# Editing a minibinder against a YD repeat-containing protein

The target is a YD repeat-containing protein from Pseudomonadota, possibly a single domain of it.

Target sequence: MQLTVSGYWILGMGIRFEVEYRALEAVLVNERVLVTFDWMAFDRNAPAQNFFCYDSSGNLLWRAPGIGMGAVDAYTGVTNETPLWVGNFSGFDCRIDETSGRVLETRFTK

Its site spans strands, loops and a helical segment, mixing aromatic side chains with charged ones. An 82-residue minibinder meets it through the binder's second and third helices.

Starting design: MSELVRRFAELVERNGPRAALRAFKRLLDLFADEALAGVEDERERMRVYADLAAAFFRIYDEVRGGNVNVEERLEAIRRHFR

The predicted pose of the binder on its target:
């Protein structure tokens, strides 16, 4: 379920909290709020690690690691909710464990 | 100015970072279709895509930073990657 991103606010479905960076996308899945931040908020010479998970109250639960692709290693948004797959600018899709944020699998899509 | 470059510039100006990212990734993937035509080896496809993505990533930074000659940058990419 897509949530509304307005400035630094994540809104919708009873969710309402503020985040540190400008978000590109926020998705509600099983009471977890999955946020893809604009990678320009992070070091552009390293993996952005710009995919975060919050609870419904806005407490950070985990931050997904990079996948070893250097500067183009930036998450682009959720591509499938269950199981959780997240796009990456490097041309990979990444299956992420929704409980821990660990990257379980990567798949080159081109 | 090519139609793709014009549409990208307009999307960046009008629609904010999420829409701009989606349009930008779509443009990257369209360029990748051309650059990867006839490239069969998966390792070579991965390398070509990574190089193209890096070039597009720099363009995205320039557009968001307000320092843009997007048409020239995309034309240079097209020539380099065919």
């Amino acid at each position: 379920m897509q949530l509304t991103v307005s400035g630094y606010w994540i809104l919708g479905m009873g969710i309402r909290f503020e985040v540190e960076y400008r978000a590109l996308e926020a998705v509600l899945v099983n009471e977890r709020v999955l946020v893809t931040f604009d990678w320009m908020a992070f070091d552009r010479n390293a993996p952005a690690q710009n995919f975060f998970c919050y609870d419904s109250s806005g407490n950070l639960l985990w931050r997904a690691p990079g996948i070893g692709m250097g500067a183009v290693d930036a998450y682009t948004g959720v591509t499938n909710e269950t199981p959780l797959w997240v796009g990456n600018f490097s041309g990979f899709d990444c299956r992420i464990d929704e409980t821990s944020g660990r990257v379980l699998e990567t798949r080159f899509t081109k | 100015m090519s139609e793709l470059v014009r549409r990208f510039a307009e999307l960046v100006e009008r629609n904010g970072p999420r829409a701009a990212l989606r349009a930008f990734k779509r443009l990257l993937d369209l360029f990748a279709d051309e650059a990867l035509a006839g490239v069969e080896d998966e390792r070579e496809r991965m390398r070509v895509y990574a190089d193209l993505a890096a070039a597009f990533f720099r363009i995205y930074d320039e557009v968001r930073g307000g320092n843009v000659n997007v048409e020239e940058r995309l034309e240079a990419i097209r020539r380099h990657f065919r």

All structures here are computed, and every gain, loss or neutral effect is likewise an estimate, not a measurement. Each variant is built on, and compared with, the incumbent, meaning the best design so far.

## 1. R45H+A53G+F57M

When you put R45H+A53G+F57M into the binder, predicted affinity falls sharply. In the starting helix 3, R45 hydrogen-bonds to the backbone of target K110, A53 rests on target V72 and F89, and F57 covers those two plus target W39 and A74. The variant cannot be placed reliably, so its contacts are unknown. Glycine may weaken the helix, but no edit can be singled out. The starting design stays.

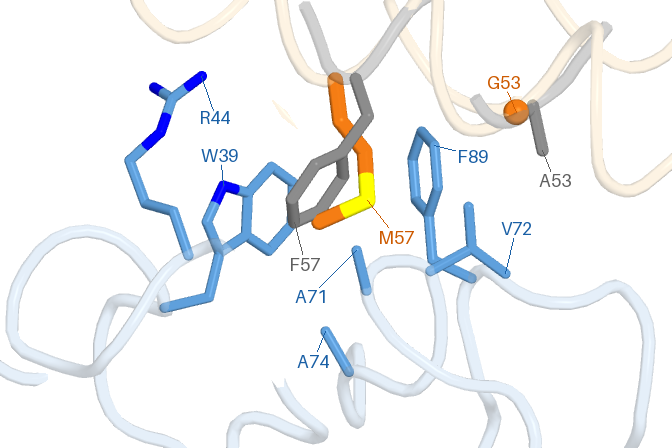
F57M and A53G near target W39, V72 and F89, with old side chains gray, new ones orange and target residues blue. In every panel, a dashed line is a polar contact in that particular model; the text follows the consensus of the predictions, so the two can differ.

## 2. F57K

With F57K, predicted binding gets much better. The lysine, in helix 3, keeps the ring's contacts with target W39 and F89, trades V72 and A74 for A71, and hydrogen-bonds to the A71 backbone. Its carbon chain plausibly preserves packing while its amine adds a polar anchor. Nearby, binder D61 gains contact with target M40 and loses its salt bridge to target R44. F57K is carried forward.

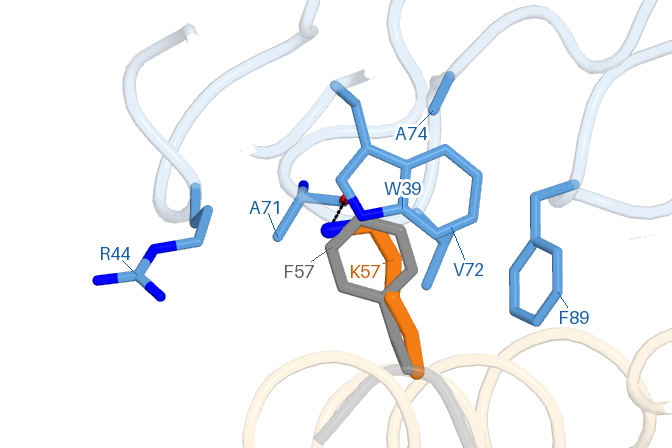
F57K among target W39, A71, V72 and F89.

## 3. G65E

Introduce G65E and what you get is no real shift in modelled binding. G65 in helix 3 only grazes target M40, whereas glutamate forms a salt bridge with target R44. The pairing may do little more than repay the cost of drawing both charges out of water. The edit is not kept.

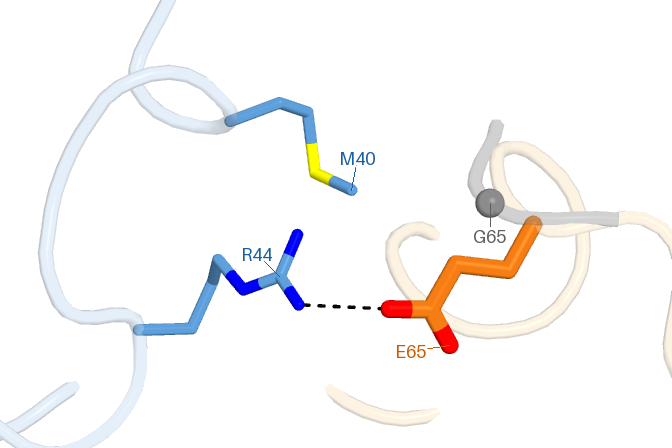
G65E beside target M40 and R44.

## 4. L21N

When L21N goes into the binder, predicted affinity falls. L21 in helix 2 lies against target W39, T76 and F89, while asparagine reaches only W39. A polar amide is probably a poor substitute for leucine on this aromatic surface. The incumbent keeps L21.

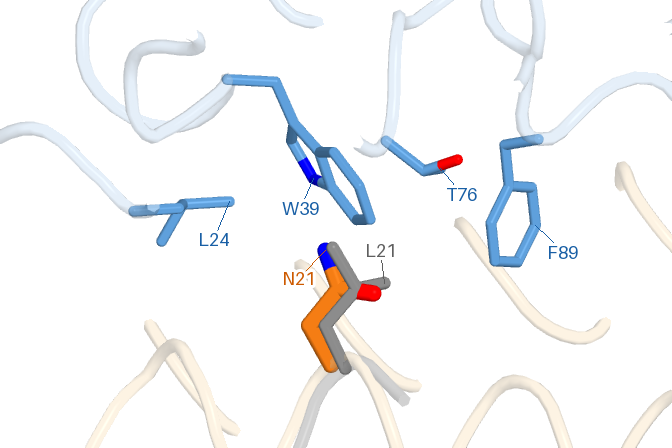
L21N with target L24, W39, T76 and F89.

## 5. Y49N+K57I+D61E

When it comes to Y49N+K57I+D61E, computed binding gets much worse. All three sit in helix 3. Y49 spans target S90, G91, F108 and K110, whereas asparagine touches F108 and hydrogen-bonds to the S90 backbone. I57 packs against target W39, V72 and F89 but cannot bond to the A71 backbone. E61 keeps the aspartate's contacts and adds a salt bridge to target R44. The losses at 49 and 57 likely outweigh that bridge, though their shares are unresolved. The incumbent stands.

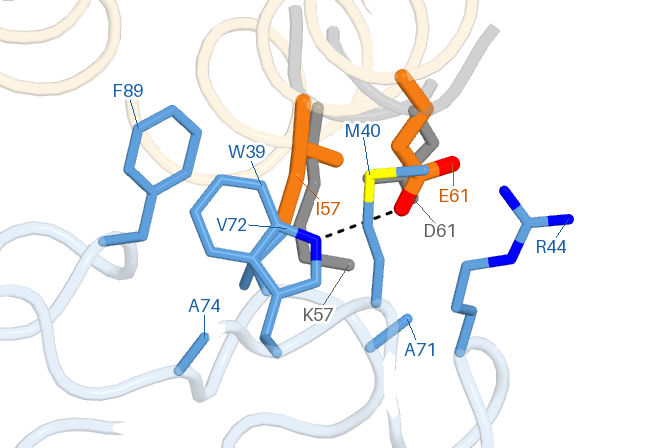
K57I and D61E near target W39, M40, R44 and A71.

## 6. K25E+M46A+D61L

Introduce K25E+M46A+D61L and predicted binding hardly shifts. In helix 2, E25 removes a positive charge near target K110 and touches target T76 as well as F89. In helix 3, A46 still meets target F92 and F108, while L61 stays on target M40 and R44 but loses a hydrogen bond to W39. Binder K57 gains a hydrogen bond to the backbone of target R44. The effects may cancel, or each may be small. None of the edits is kept.

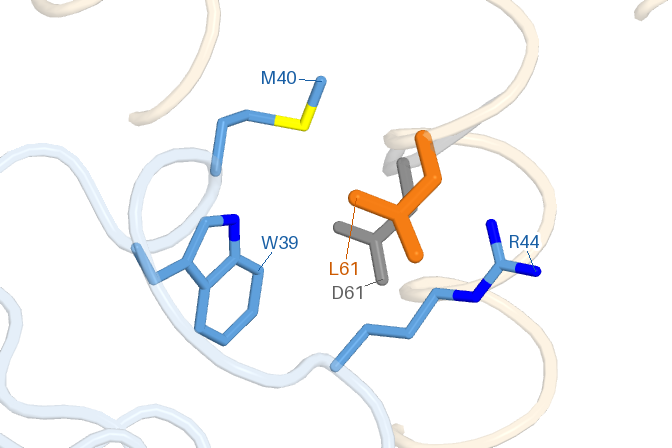
D61L beside target W39, M40 and R44.

## 7. K25R

When you put K25R into helix 2, expected affinity falls. Like lysine, arginine touches target F89 and sits near the positive target K110. It also packs against and hydrogen-bonds to target T76, so the contacts do not explain the decline. K25 stays.

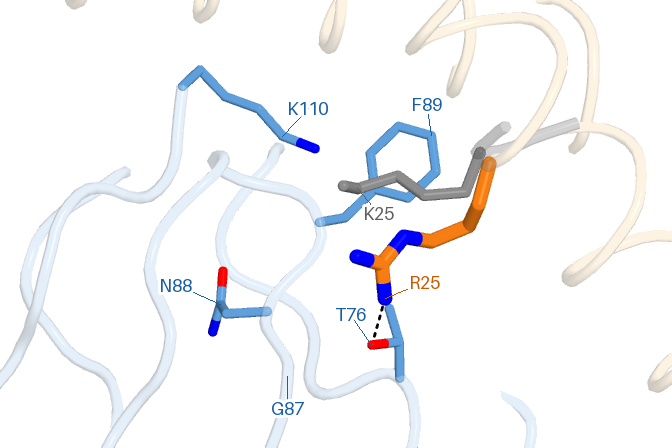
K25R with target T76, F89 and K110.

## 8. P17L+R18K

Now, when it comes to P17L+R18K, modelled binding gets better. Both sit in helix 2. P17 touches only target L24, while leucine also reaches target R22 and D38. K18 preserves the salt bridge to target E25 and adds contact with L24. Broader packing is a plausible cause, but neither edit is tested alone. Both join F57K in the incumbent.

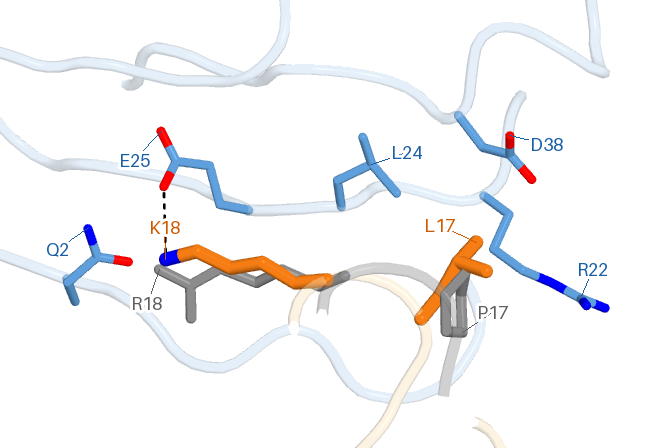
P17L and R18K near target R22, L24, E25 and D38.

## 9. L21V+F56G+D61F

Introduce L21V+F56G+D61F and what you get is a steep decline in predicted binding. L21 touches target W39, but the shorter valine makes no lasting contact. F61 lies against target W39, M40 and R44 without the aspartate's hydrogen bond to W39. Position 56 only brushes target F89 either way, so any cost of glycine may come from destabilizing helix 3. Elsewhere, binder K18 loses packing against target L24 and E25, although binder L36 and K57 gain contact with target K110 and R44, respectively. The variant is dropped.

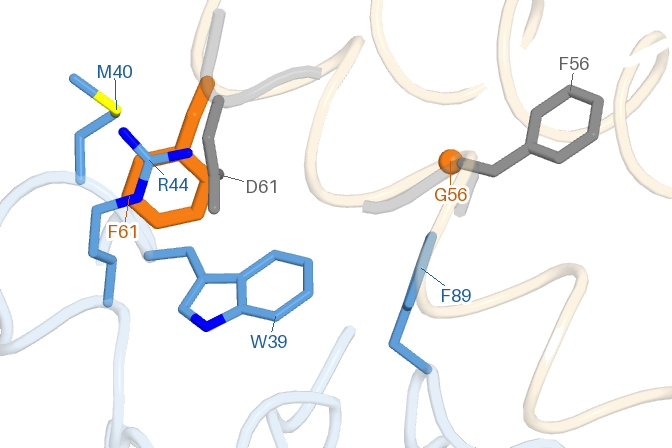
D61F and F56G with target W39, M40, R44 and F89.

## 10. D29L+K57F+R64L

When you put D29L+K57F+R64L into the binder, computed affinity plunges. The edits remove the groups behind salt bridges from D29 to target K110 and from R64 to target D38, along with the K57 amine that bonds to target A71. No dependable bound structure emerges. Restoring F57 undoes an earlier large gain and probably contributes, though the other edits may too. The incumbent is unchanged.

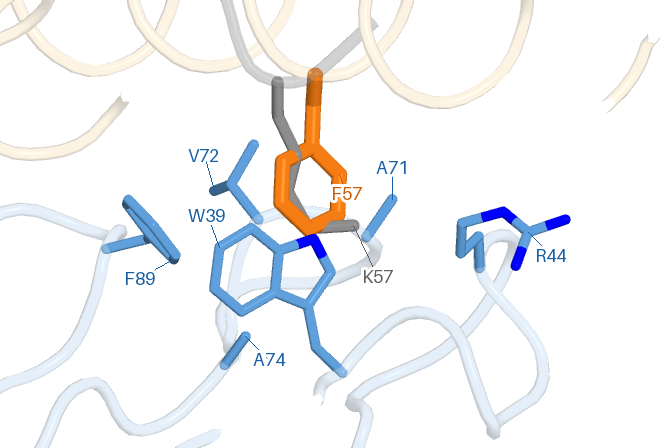
K57F among target W39, A71, V72 and F89.

## 11. L17I+Y60R+R64Y

With L17I+Y60R+R64Y, predicted binding gets much worse. I17 loses the leucine's hold on target R22, L24 and D38. In helix 3, R60 keeps contact with target W39 and adds M40, while Y64 stays on M40 but gives up the salt bridge to D38. Binder K18 also loses its bridge to target E25, and binder L21 leaves W39, suggesting that helix 2 sits less well. Nothing is carried forward.

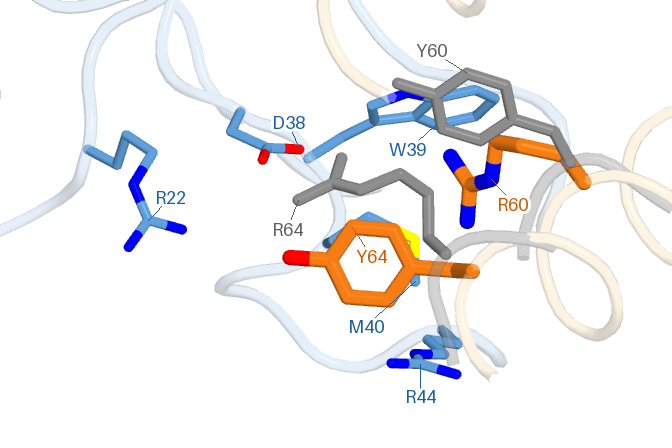
R64Y and Y60R near target R22, D38, W39 and M40.

## 12. D29Y

Introduce D29Y and the result is a large decline in modelled binding. D29 in helix 2 forms a salt bridge with target K110, whereas tyrosine merely leans on it. New hydrogen bonds from binder K18 and K25 to target Q2 and T76 do not compensate, and binder K18 and A53 lose some packing. This single edit suggests that the negative charge matters, and D29 stays.

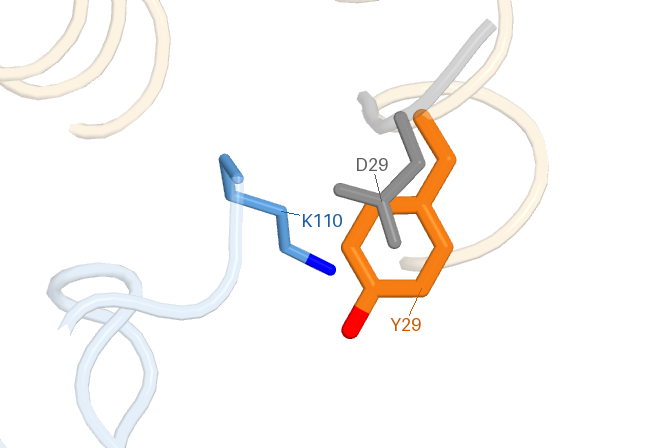
D29Y beside target K110.

## 13. K18E+M46A+K57R

When K18E+M46A+K57R goes into the binder, predicted affinity falls steeply. E18 replaces a salt bridge to target E25 with like charges in close range. A46 keeps target F108 but loses F92. R57 retains target W39 and the A71 hydrogen bond, but exchanges its other packing for target R44, and binder D61 loses its contacts. Since M46A appeared in a neutral variant, the charge reversal and the bulkier arginine are likelier causes. The incumbent stands.

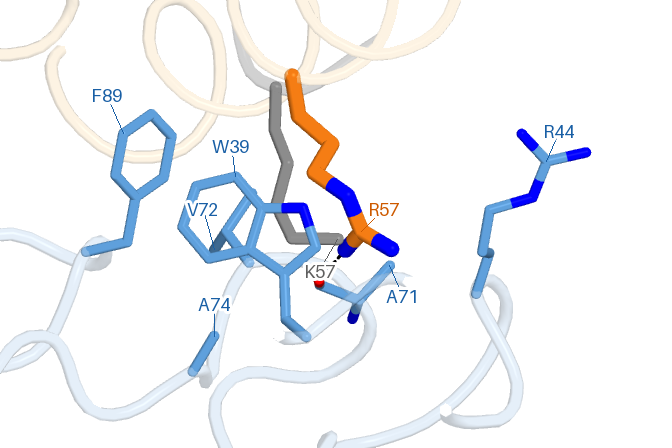
K57R with target W39, R44, A71 and F89.

## 14. V63A

When it comes to V63A, computed binding stays about where it was. Neither side chain at this helix 3 position makes sustained contact with the target, which probably explains the tolerance. The edit is not adopted.

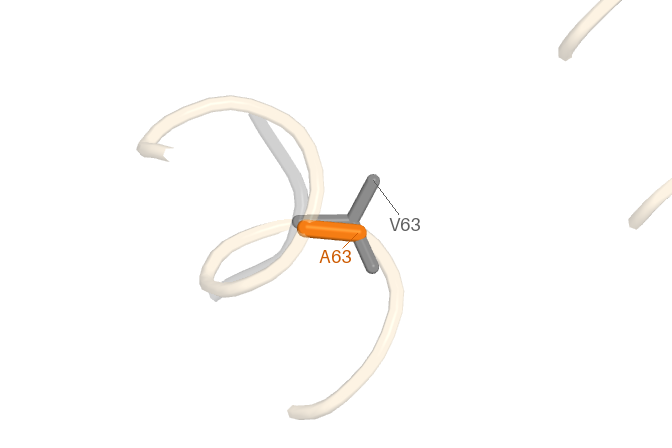
V63A, with no target residue near enough to draw.

## 15. A53Q

Introduce A53Q and what you get is a severe decline in predicted binding. A53 sits against target V72 and F89, and the glutamine variant has no trustworthy placement. The likely reading is that a longer, polar side chain does not fit where helix 3 approaches the target so closely. A53 stays.

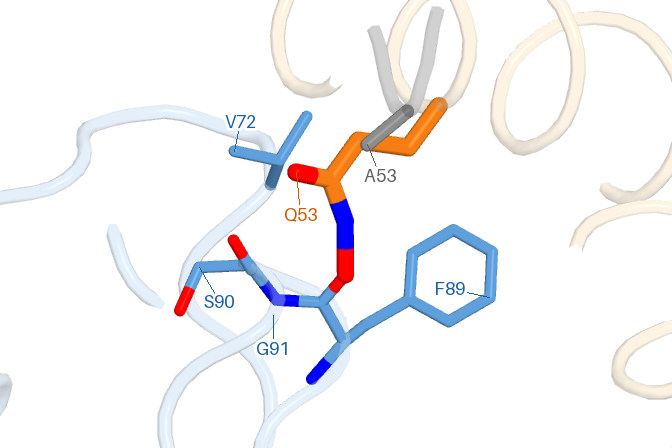
A53Q near target V72, F89, S90 and G91.

## 16. A9R+R43E+G65E

When you put A9R+R43E+G65E into the binder, predicted affinity rises. E65 again bridges to target R44, and binder F24 gains contact with target F89. Position 9 in helix 1 and position 43 in helix 3 have no persistent target contact before or after. G65E alone was neutral on an earlier incumbent, so its bridge cannot simply take the credit. Helix stability or longer-range charge effects may contribute. All three edits are kept.

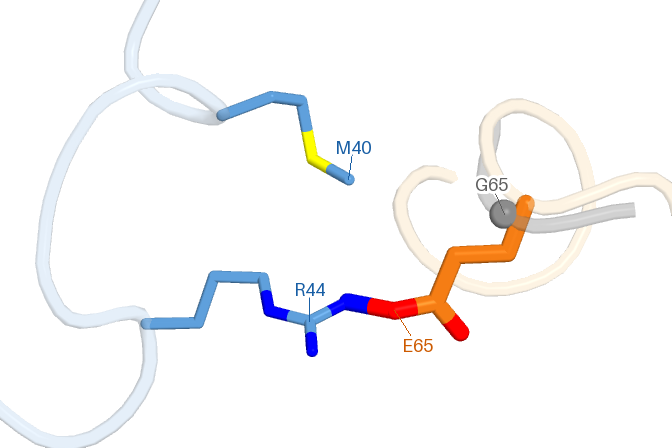
G65E with target M40 and R44.

## What the target wants from a binder

The best design is variant 16, carrying A9R+P17L+R18K+R43E+F57K+G65E. It is predicted to bind far better than the start, with a confidently modelled interface.

Final design: MSELVRRFRELVERNGLKAALRAFKRLLDLFADEALAGVEDEEERMRVYADLAAAFKRIYDEVREGNVNVEERLEAIRRHFR

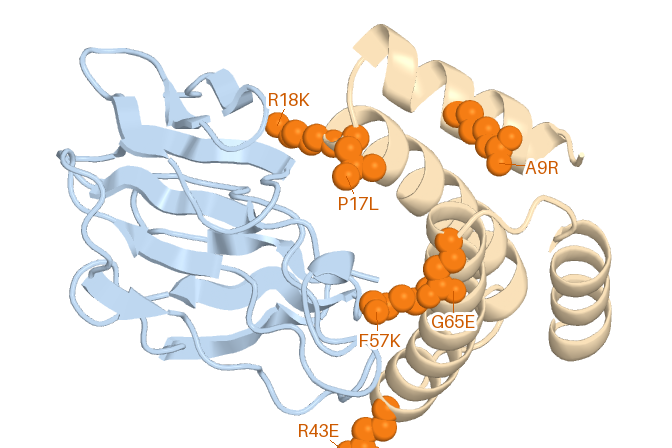
The final complex, with the target pale blue, the binder pale orange and side chains that differ from the start as orange spheres.

On helix 3, the predictions most clearly favor lysine at 57, which combines packing against target W39 and F89 with a hydrogen bond to the A71 backbone. They also favor a small alanine at 53. Evidence from combined edits supports keeping aromatic Y49 against target F108 and positive R64 opposite target D38. E65 is favored only in company with R9 and E43.

On helix 2, the predictions favor hydrophobic leucine at 21 against target W39, an acid at 29 facing target K110, and the pair of hydrophobic L17 and positive K18 over target L24 and E25.

They disfavor a polar amide at 21, arginine at 25, tyrosine at 29 and extra bulk at 53. Less certainly, they argue against an acid at 18 and glycine in the middle of helix 3. An added hydrogen bond or salt bridge does not by itself ensure better predicted binding.